# Mutating a nanobody against bacterial methionine–tRNA ligase

The target was a bacterial methionine–tRNA ligase, possibly a single domain of it.

Target sequence: MDTEHKDIQPEENVEEAAEAAEAKLPPRISYDDFAKLDIRIGTITAASIVEDADKLLKLTVDLGEGEQRQIVSGIREFFSDPNELVGKQCPFLANLEPRTIRGLESQGMILAIGRGDTFALLEPSLPVLSGTKVN

Starting nanobody, numbered sequentially along the chain rather than by an antibody scheme: QVKLQQSGGGLVQPGGSLRLSCAASESVSGVLIIGWYRQAPGNQRELVATINSRGGISYADSVKGRFTISRDNAKNTVYLQMNNLEPGDTAVYYCNLIPISRRRRTEVYWGQGTQVTVSS

Predicted structure:
Amino acid sequence: MDTEHKDIQPEENVEEAAEAAEAKLPPRISYDDFAKLDIRIGTITAASIVEDADKLLKLTVDLGEGEQRQIVSGIREFFSDPNELVGKQCPFLANLEPRTIRGLESQGMILAIGRGDTFALLEPSLPVLSGTKVN
Amino acid sequence: QVKLQQSGGGLVQPGGSLRLSCAASESVSGVLIIGWYRQAPGNQRELVATINSRGGISYADSVKGRFTISRDNAKNTVYLQMNNLEPGDTAVYYCNLIPISRRRRTEVYWGQGTQVTVSS
């Protein structure tokens, strides 16, 4: 039996573990930094694979604007049939600078949960109009 | 439950025109998205045209200037006018409708599909 762990005060071990965990956290941000993000709910209207890119989907997203946006995302491996994404509402970061990914312009970023062990899309608990801001 | 009944497809020569219709069993004015899609054998399904909840209209680049999406709210019907058809427009065309629902998850309703064949 490991008497050192049993005899060591659990309170000290918990405080040491909590301190170490806090030390590994990213730095805090100000509310003004958070307020710079434009996160809105978009409705996915199309999704297709990107040729020669095993991990990428090209999403067409209605954010309540005049035209829809193209957004390229690395979620392909989680959707064997990309058409299942049509109609889903998800949060998108709408004021990310456009990027070119594998020759395609990406006009934002889908916000999702995890990778590796667990992946899930985020959805509003009830449908909302496209473009509704997330605060 | 919304039901979508499609009509208006068929065989046409290059340069010709067709109008596809999609009749909904409920109002088409209270929706997040009304759309037309197409799929040719061996290809991914392609978005063709949409009308969003704010009246914004979007077209695929391959059909801009040739196709027009419209709706008639009194008839609960959505149309796709296809002009100057090319053999590359050959596909099964599907309409869809994504209604606004405050009580349930978003549901997508699809029409049954309509074949369009452009052949010389």
């Amino acid at each position: 039996m490991d008497t050192e762990h049993k005899d060591i005060q659990p309170e000290e071990n918990v405080e040491e573990a909590a301190e170490a965990a806090e030390a590994k956290l990213p730095p805090r941000i100000s509310y003004d930094d958070f307020a710079k993000l434009d996160i809105r709910i978009g409705t996915i209207t199309a999704a297709s694979i990107v040729e020669d890119a095993d991990k990428l989907l090209k999403l067409t997203v209605d954010l309540g604007e005049g035209e829809q946006r193209q957004i390229v995302s690395g979620i392909r491996e989680f959707f064997s049939d990309p058409n299942e994404l049509v109609g889903k509402q998800c949060p998108f970061l709408a004021n990310l600078e456009p990027r070119t990914i594998r020759g395609l312009e990406s006009q934002g970023m889908i916000l999702a949960i995890g990778r590796g062990d667990t992946f899930a899309l985020l959805e509003p608990s009830l449908p909302v109009l496209s473009g509704t801001k997330v605060n | 439950q919304v039901k979508l009944q499609q009509s208006g497809g068929g065989l046409v020569q290059p340069g010709g025109s067709l109008r596809l219709s999609c009749a909904a069993s409920e109002s088409v004015s209270g929706v997040l998205i009304i759309g037309w899609y197409r799929q040719a054998p061996g290809n991914q399904r392609e978005l063709v045209a949409t009308i969003n909840s704010r009246g914004g209209i979007s077209y695929a680049d391959s059909v801009k200037g040739r196709f027009t999406i419209s709706r008639d709210n009194a008839k609960n019907t959505v149309y796709l006018q296809m002009n100057n058809l090319e053999p590359g427009d050959t596909a099964v065309y599907y309409c869809n409708l994504i209604p606004i629902s405050r009580r349930r998850r978003t549901e997508v309703y699809w029409g049954q599909g309509t074949q369009v064949t452009v052949s010389s």

All structures and effects on binding described here were computed, and none has been tested by experiment.

## The CDR2 and CDR3 loops

The first trial, Ile57Leu in the nanobody's CDR2, left predicted affinity essentially unchanged. Both isomers only grazed the target's Gly66, so moving the branch point of the side chain had little to act on.

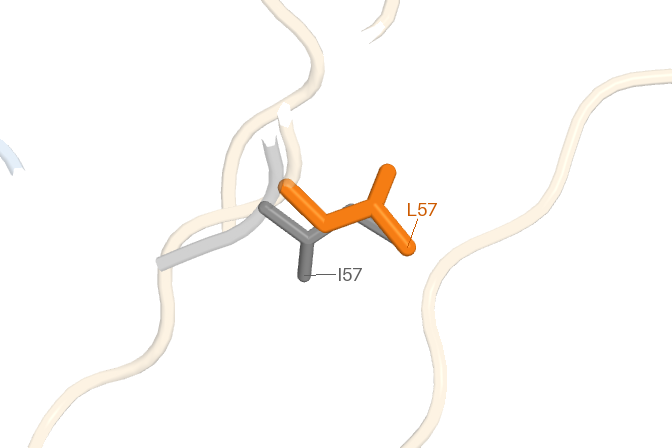
Ile57Leu, with the old side chain in gray and the new one in orange; target residues, blue in the close-ups, are too distant to be drawn here. These views use one predicted model apiece and draw its polar contacts as dashes; some don't hold up in repeat predictions, and the text doesn't count them.

Ile98Arg and Arg104Trp, made together in CDR3, were predicted to destabilize the complex severely. Ile98 had lain lightly against the target's Thr43 and Gly87, and Arg104 had brushed its Pro127. The variant could not be placed reliably on the target, so its contacts were unknown. A long, charged residue at 98 or a bulky ring at 104 might each have been responsible.

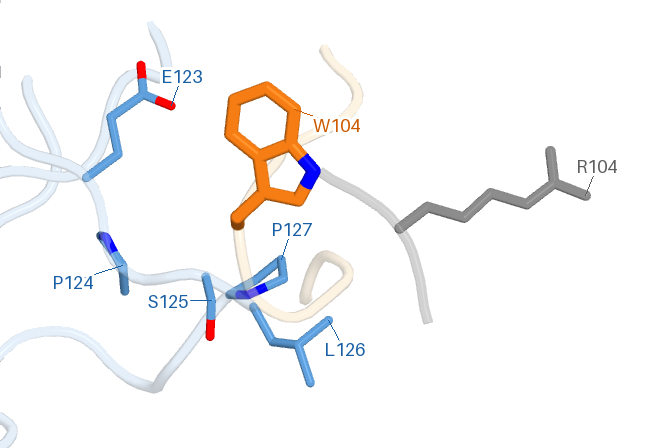
Arg104Trp, overlaid on the earlier design's pose, beside target residues Glu123 to Pro127.

With Pro99Ala, also in CDR3, predicted affinity rose, and this variant became the incumbent. Neither proline nor alanine made a persistent contact with the target. The neighboring Ile98, however, now packed properly against the target's Thr43 and Gly87, while the nanobody's framework Leu47 exchanged contact with target Thr60 for Thr45. Proline restricts the backbone, and removing it may have let the loop settle more closely against the surface.

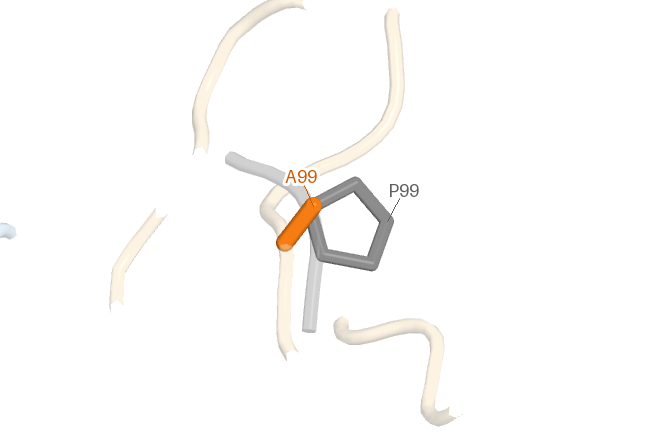
Pro99Ala, with no target residue near enough to be drawn.

The next trial combined Arg54Gly and Gly56Ile in CDR2, and predicted affinity fell. Arg54 had rested on the target's Gly64, a contact that glycine could not keep. Ile56 did pack on target Gly66, where the original glycine had hardly reached, but the nanobody's Asn52 lost its hydrogen bond to the backbone of target Glu65. Moving a glycine within a short turn can alter its shape, which may have outweighed the added packing. The effects of the two mutations could not be separated.

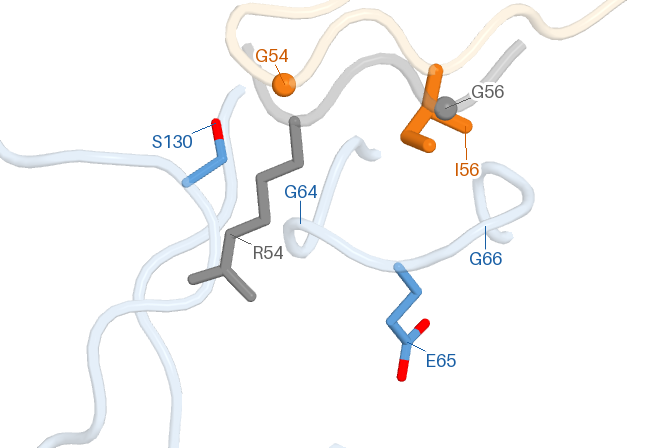
Arg54Gly and Gly56Ile near the target's Gly64, Glu65 and Gly66.

## CDR3 and the target's C-terminal loop

Ile33Leu in CDR1 and Ile100Leu in CDR3 were together predicted to stabilize the complex, and both were carried into the new incumbent. Each leucine kept the partners of the isoleucine it replaced: the target's Thr45 and Asp62 for position 33, and its Pro127 and Val128 for position 100. The differences appeared farther along CDR3, where Thr106 gained a hydrogen bond to the backbone of target Gly87. The nanobody's Arg105 formed a salt bridge with target Glu123, though it also approached the like-charged Lys88, and its Arg104 stopped packing on target Leu126. The loop seemed to have shifted, but this trial alone could not say which leucine mattered.

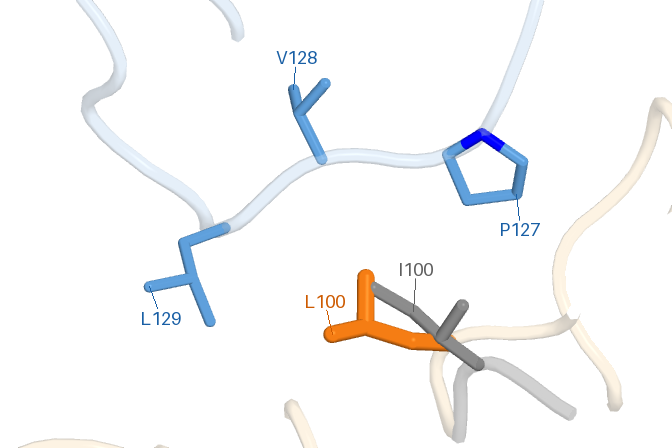
Ile100Leu beside the target's Pro127, Val128 and Leu129.

Pairing Ile57Leu with Thr106Ile sent predicted affinity sharply down. Position 57 again only skimmed the target's Gly66. Ile106 kept threonine's packing on target Gln89 and Pro127 and also lay against Gly87, but it had no hydroxyl and the hydrogen bond to that residue's backbone disappeared. The nanobody also lost the bond from Asn52 to target Asp62, along with the packing of Ile98 on target Thr43 and of Leu100 on target Val128. Since Ile57Leu had been neutral earlier, suspicion fell on position 106.

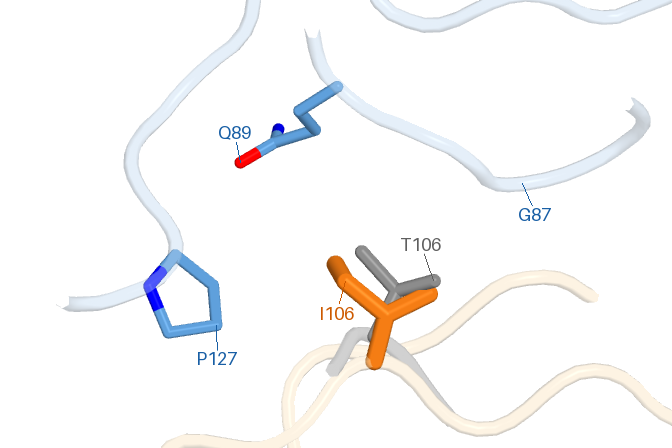
Thr106Ile among the target's Gly87, Gln89 and Pro127.

Ile98Asn with Arg104Trp was predicted to be strongly destabilizing. In the incumbent, Ile98 packed on the target's Thr43 and Gly87, while Arg104 ran loosely along its Pro124 to Pro127. Once again the modeling gave no dependable arrangement of the complex. Both variants carrying Trp104 had also replaced Ile98 with a polar residue, so the cause could have been the tryptophan, the loss of hydrophobic packing at 98, or both.

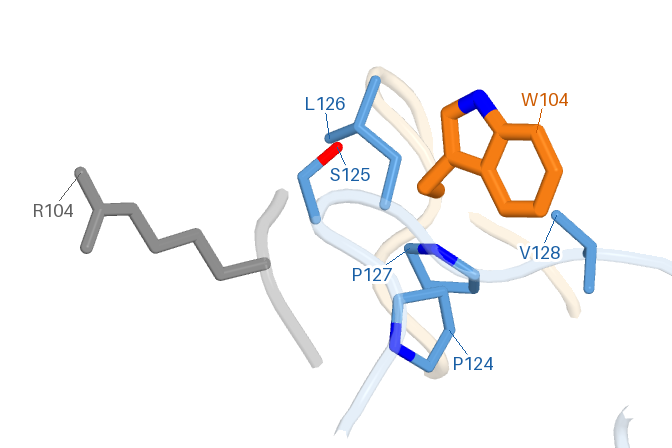
Arg104Trp, superimposed on the earlier design's pose, alongside target residues Pro124 to Val128.

The reversion Leu100Ile lowered predicted affinity, which showed that Leu100 contributed in its own right. Isoleucine still packed on the target's Pro127 and Val128, but the rest of CDR3 slipped back. Arg105 moved away from target Glu123 and Lys88, and Thr106 traded its hydrogen bond to target Gly87 for simple packing. Contacts from the nanobody's Arg104 to target Leu126 and from its Val108 to target Val86 did not compensate. Isoleucine branches right next to the backbone, and leucine's more distant branch probably suited this loop conformation better.

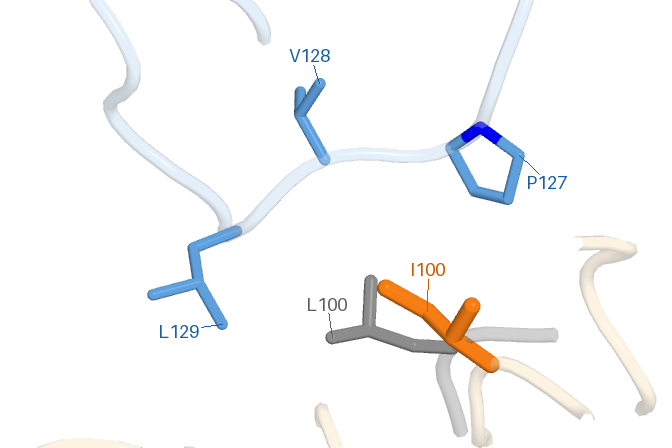
Leu100Ile next to the target's Pro127, Val128 and Leu129.

Thr106Ile on its own was predicted to destabilize the complex greatly. As before, isoleucine packed on the target's Gly87, Gln89 and Pro127 without the hydrogen bond to the Gly87 backbone. The nanobody's Arg105 also left target Glu123 and Lys88, while its Leu47 regained target Thr60. The missing bond at 106 was common to both Thr106Ile variants, suggesting that the threonine hydroxyl anchored CDR3 in a way that a larger nonpolar group could not.

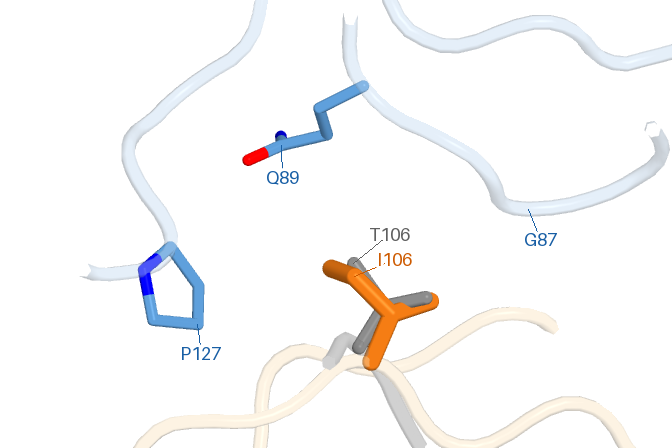
Thr106Ile as a single mutation, with the target's Gly87, Gln89 and Pro127.

Ile57Leu, now made alone in the current incumbent, had no appreciable effect on predicted affinity. Leucine brushed the target's Glu67 as well as Gly66 without packing firmly on either, and Ile57 was retained.

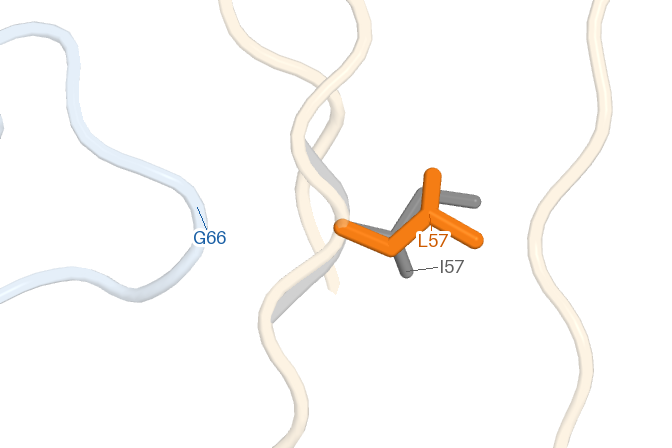
Ile57Leu near the target's Gly66.

## CDR1 beside the target's Leu129

Predicted affinity dropped steeply with Leu32Val in CDR1. Leu32 had packed against the target's Leu129, a good match between hydrophobic side chains. Valine, a carbon shorter and branched at the β-carbon, lay against target Thr43 instead. The nanobody's Leu100 picked up a contact with Leu129, but that was apparently a poor substitute. Position 32 seemed to need reach as well as hydrophobicity.

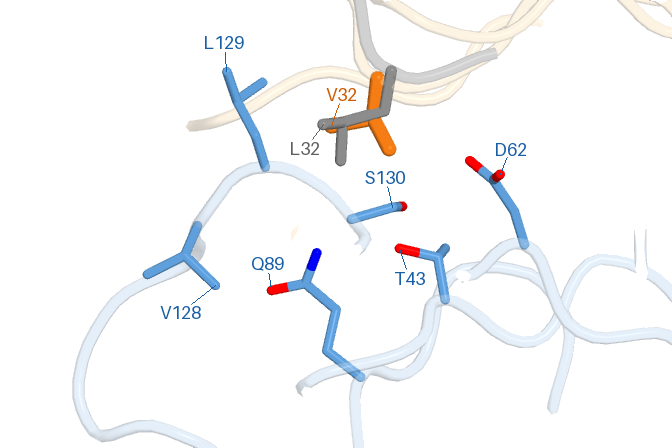
Leu32Val among the target's Thr43, Asp62, Gln89 and Leu129.

Leu32Lys and Arg105Lys together were predicted to destabilize the complex drastically. No trustworthy model of the bound variant emerged, so the fate of the contacts from Leu32 to target Leu129 and from Arg105 to target Glu123 could not be followed. Arg105Lys preserved a charge, whereas Leu32Lys introduced one at a hydrophobic contact. That made position 32 the likelier cause, though the trial did not isolate it.

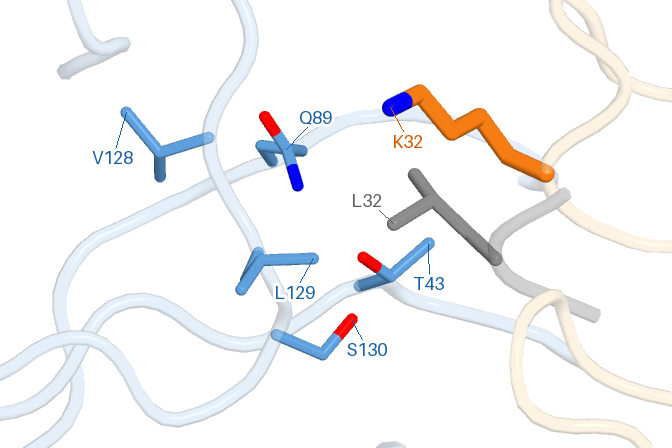
Leu32Lys with the target's Thr43, Gln89, Val128, Leu129 and Ser130.

Leu32Thr brought a large fall in predicted affinity. Threonine, shaped much like valine, also gave up the packing on the target's Leu129 and made only glancing contact with its Asp62 and Ser130. The nanobody's Leu100 again met Leu129, and its Arg45 packed on target Asn83, but Asn52 lost its hydrogen bonds to target Asp62 and the Glu65 backbone. A short, β-branched side chain thus appeared unsuitable here whether polar or nonpolar.

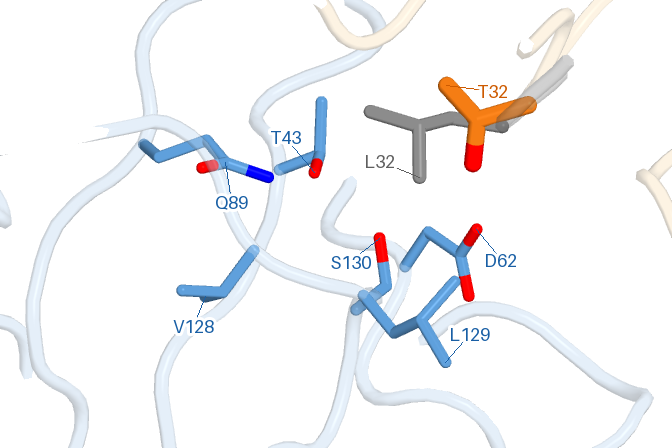
Leu32Thr near the target's Asp62, Leu129 and Ser130.

## Around the target's Thr45 and C-terminal loop

Leu33Val was predicted to stabilize the complex and gave a new incumbent. Valine packed on the target's Thr45 and Asp62 just as leucine had, and the gains came in CDR2. There the backbone of Ile57 hydrogen-bonded to the backbone of target Gly66, and Ser58 packed on target Gln68. The smaller residue at 33 may have allowed CDR2 to draw closer to the target.

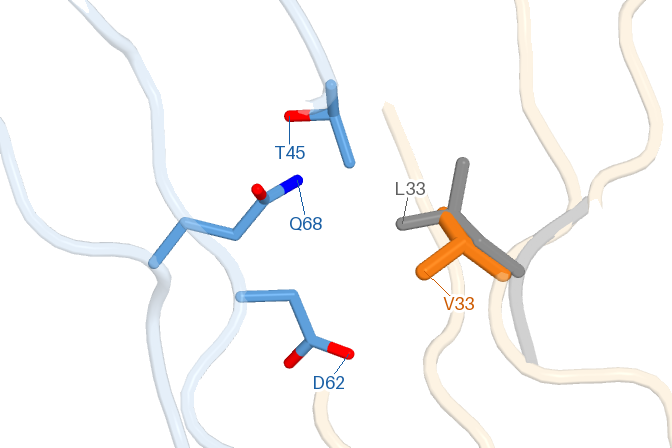
Leu33Val beside the target's Thr45, Asp62 and Gln68.

Val33Asn combined with Gly56Tyr left predicted affinity about level, and the incumbent stayed. Asn33 kept the packing on the target's Thr45, gave up Asp62 and hydrogen-bonded to Gln68. Tyr56 lay against target Glu65 and Gly66, which glycine had scarcely touched. The nanobody also gained packing from Arg45 to target Asn83 and from Asn52 to target Asp62. Its Ser58 exchanged packing on target Gln68 for a hydrogen bond to Glu67, and its Ile57 lost the backbone bond to target Gly66. Gains and losses apparently balanced, although either mutation could have masked the other's effect.

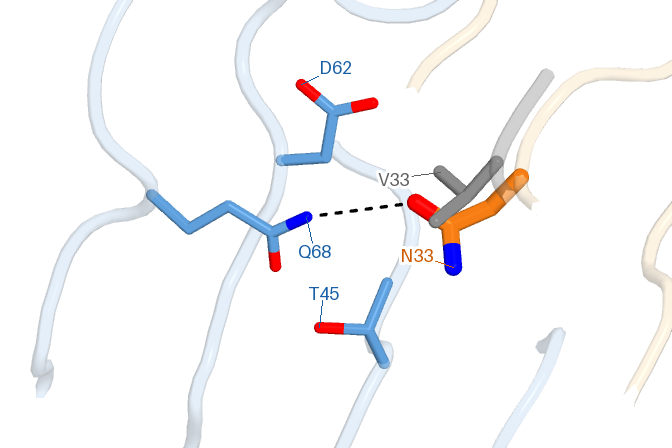
Val33Asn with the target's Thr45, Asp62 and Gln68.

With Leu32Gln, predicted affinity fell. Glutamine was long enough to keep packing on the target's Leu129, and it added a hydrogen bond to the backbone of target Ser130. The penalty was milder than for valine or threonine, consistent with the importance of reach. Even so, the new bond probably did not repay the cost of desolvating an amide and giving up leucine's nonpolar surface.

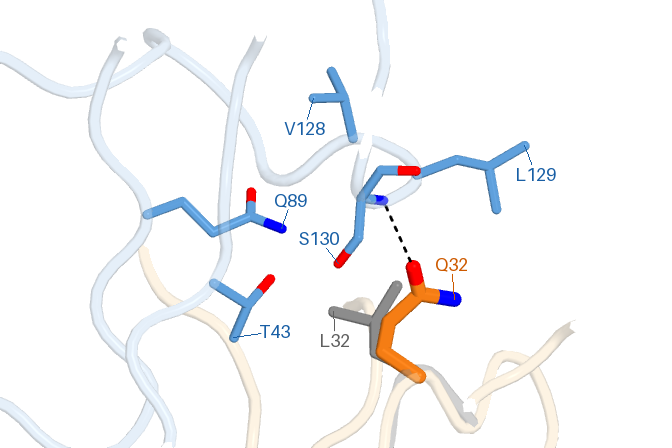
Leu32Gln beside the target's Val128, Leu129 and Ser130.

Arg105Asn in CDR3 was predicted to neither stabilize nor destabilize the complex noticeably, and it was not adopted. Asparagine made only faint contact with the target's Glu123 and Pro127. It removed both the salt bridge to Glu123 and the close approach to the positively charged target Lys88, so attraction and repulsion may have roughly canceled. The salt bridge was therefore an unlikely explanation for the earlier advantage of Leu100.

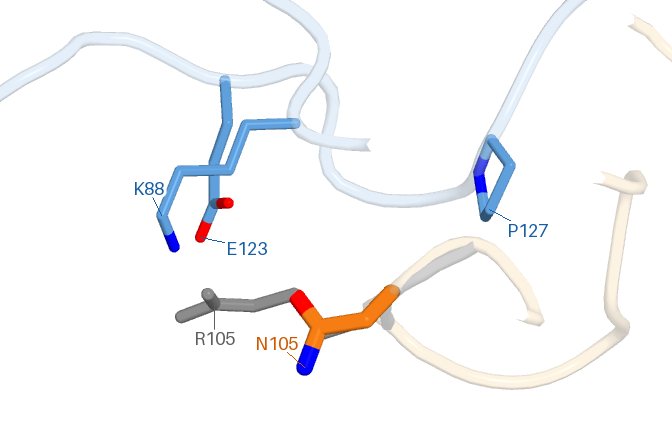
Arg105Asn near the target's Lys88, Glu123 and Pro127.

## The interface as a whole

The best design was the incumbent established by Leu33Val, and it differed from the starting nanobody by Ile33Val, Pro99Ala and Ile100Leu. Its predicted affinity was far higher than at the start, and its interface was modeled with confidence.

Final sequence: QVKLQQSGGGLVQPGGSLRLSCAASESVSGVLVIGWYRQAPGNQRELVATINSRGGISYADSVKGRFTISRDNAKNTVYLQMNNLEPGDTAVYYCNLIALSRRRRTEVYWGQGTQVTVSS

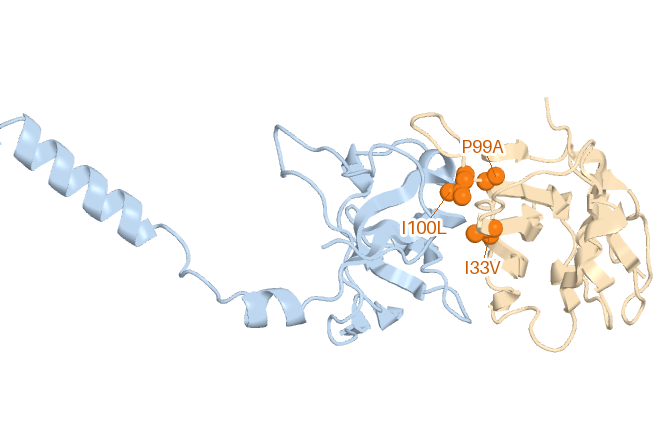
The whole final complex, with the target in pale blue, the nanobody in pale orange and the side chains that differ from the start as orange spheres.

Some of the modeled interface was never mutated, so its preferences remained unexplored. In the nanobody's framework, Tyr37, Gln44, Leu47 and Trp110 met the target's Thr45, Ser48 and Ile49, Ala46, and Val86, respectively. In CDR2, Thr50 hydrogen-bonded to target Gln68, and Asn52 to target Asp62 and the Glu65 backbone.

Among the nanobody positions that were varied, the predictions most clearly favored leucine at 32, long and nonpolar against the target's Leu129, and threonine at 106, hydrogen-bonded to the backbone of target Gly87. They preferred leucine to isoleucine at 100, against target Pro127 and Val128, and alanine to proline at 99. At 33, a compact valine over target Thr45 and Asp62 did better than leucine. Position 57 tolerated either isoleucine or leucine, and 105 did not need its charge.

The predictions argued against short or polar residues at 32 and against isoleucine at 106, even where these made new contacts. They also disfavored Arg54Gly with Gly56Ile, and a polar residue at 98 with tryptophan at 104, though only as combinations. Overall, they favored modest changes in side-chain shape that kept the existing packing and appeared to let the loops settle against the target's backbone.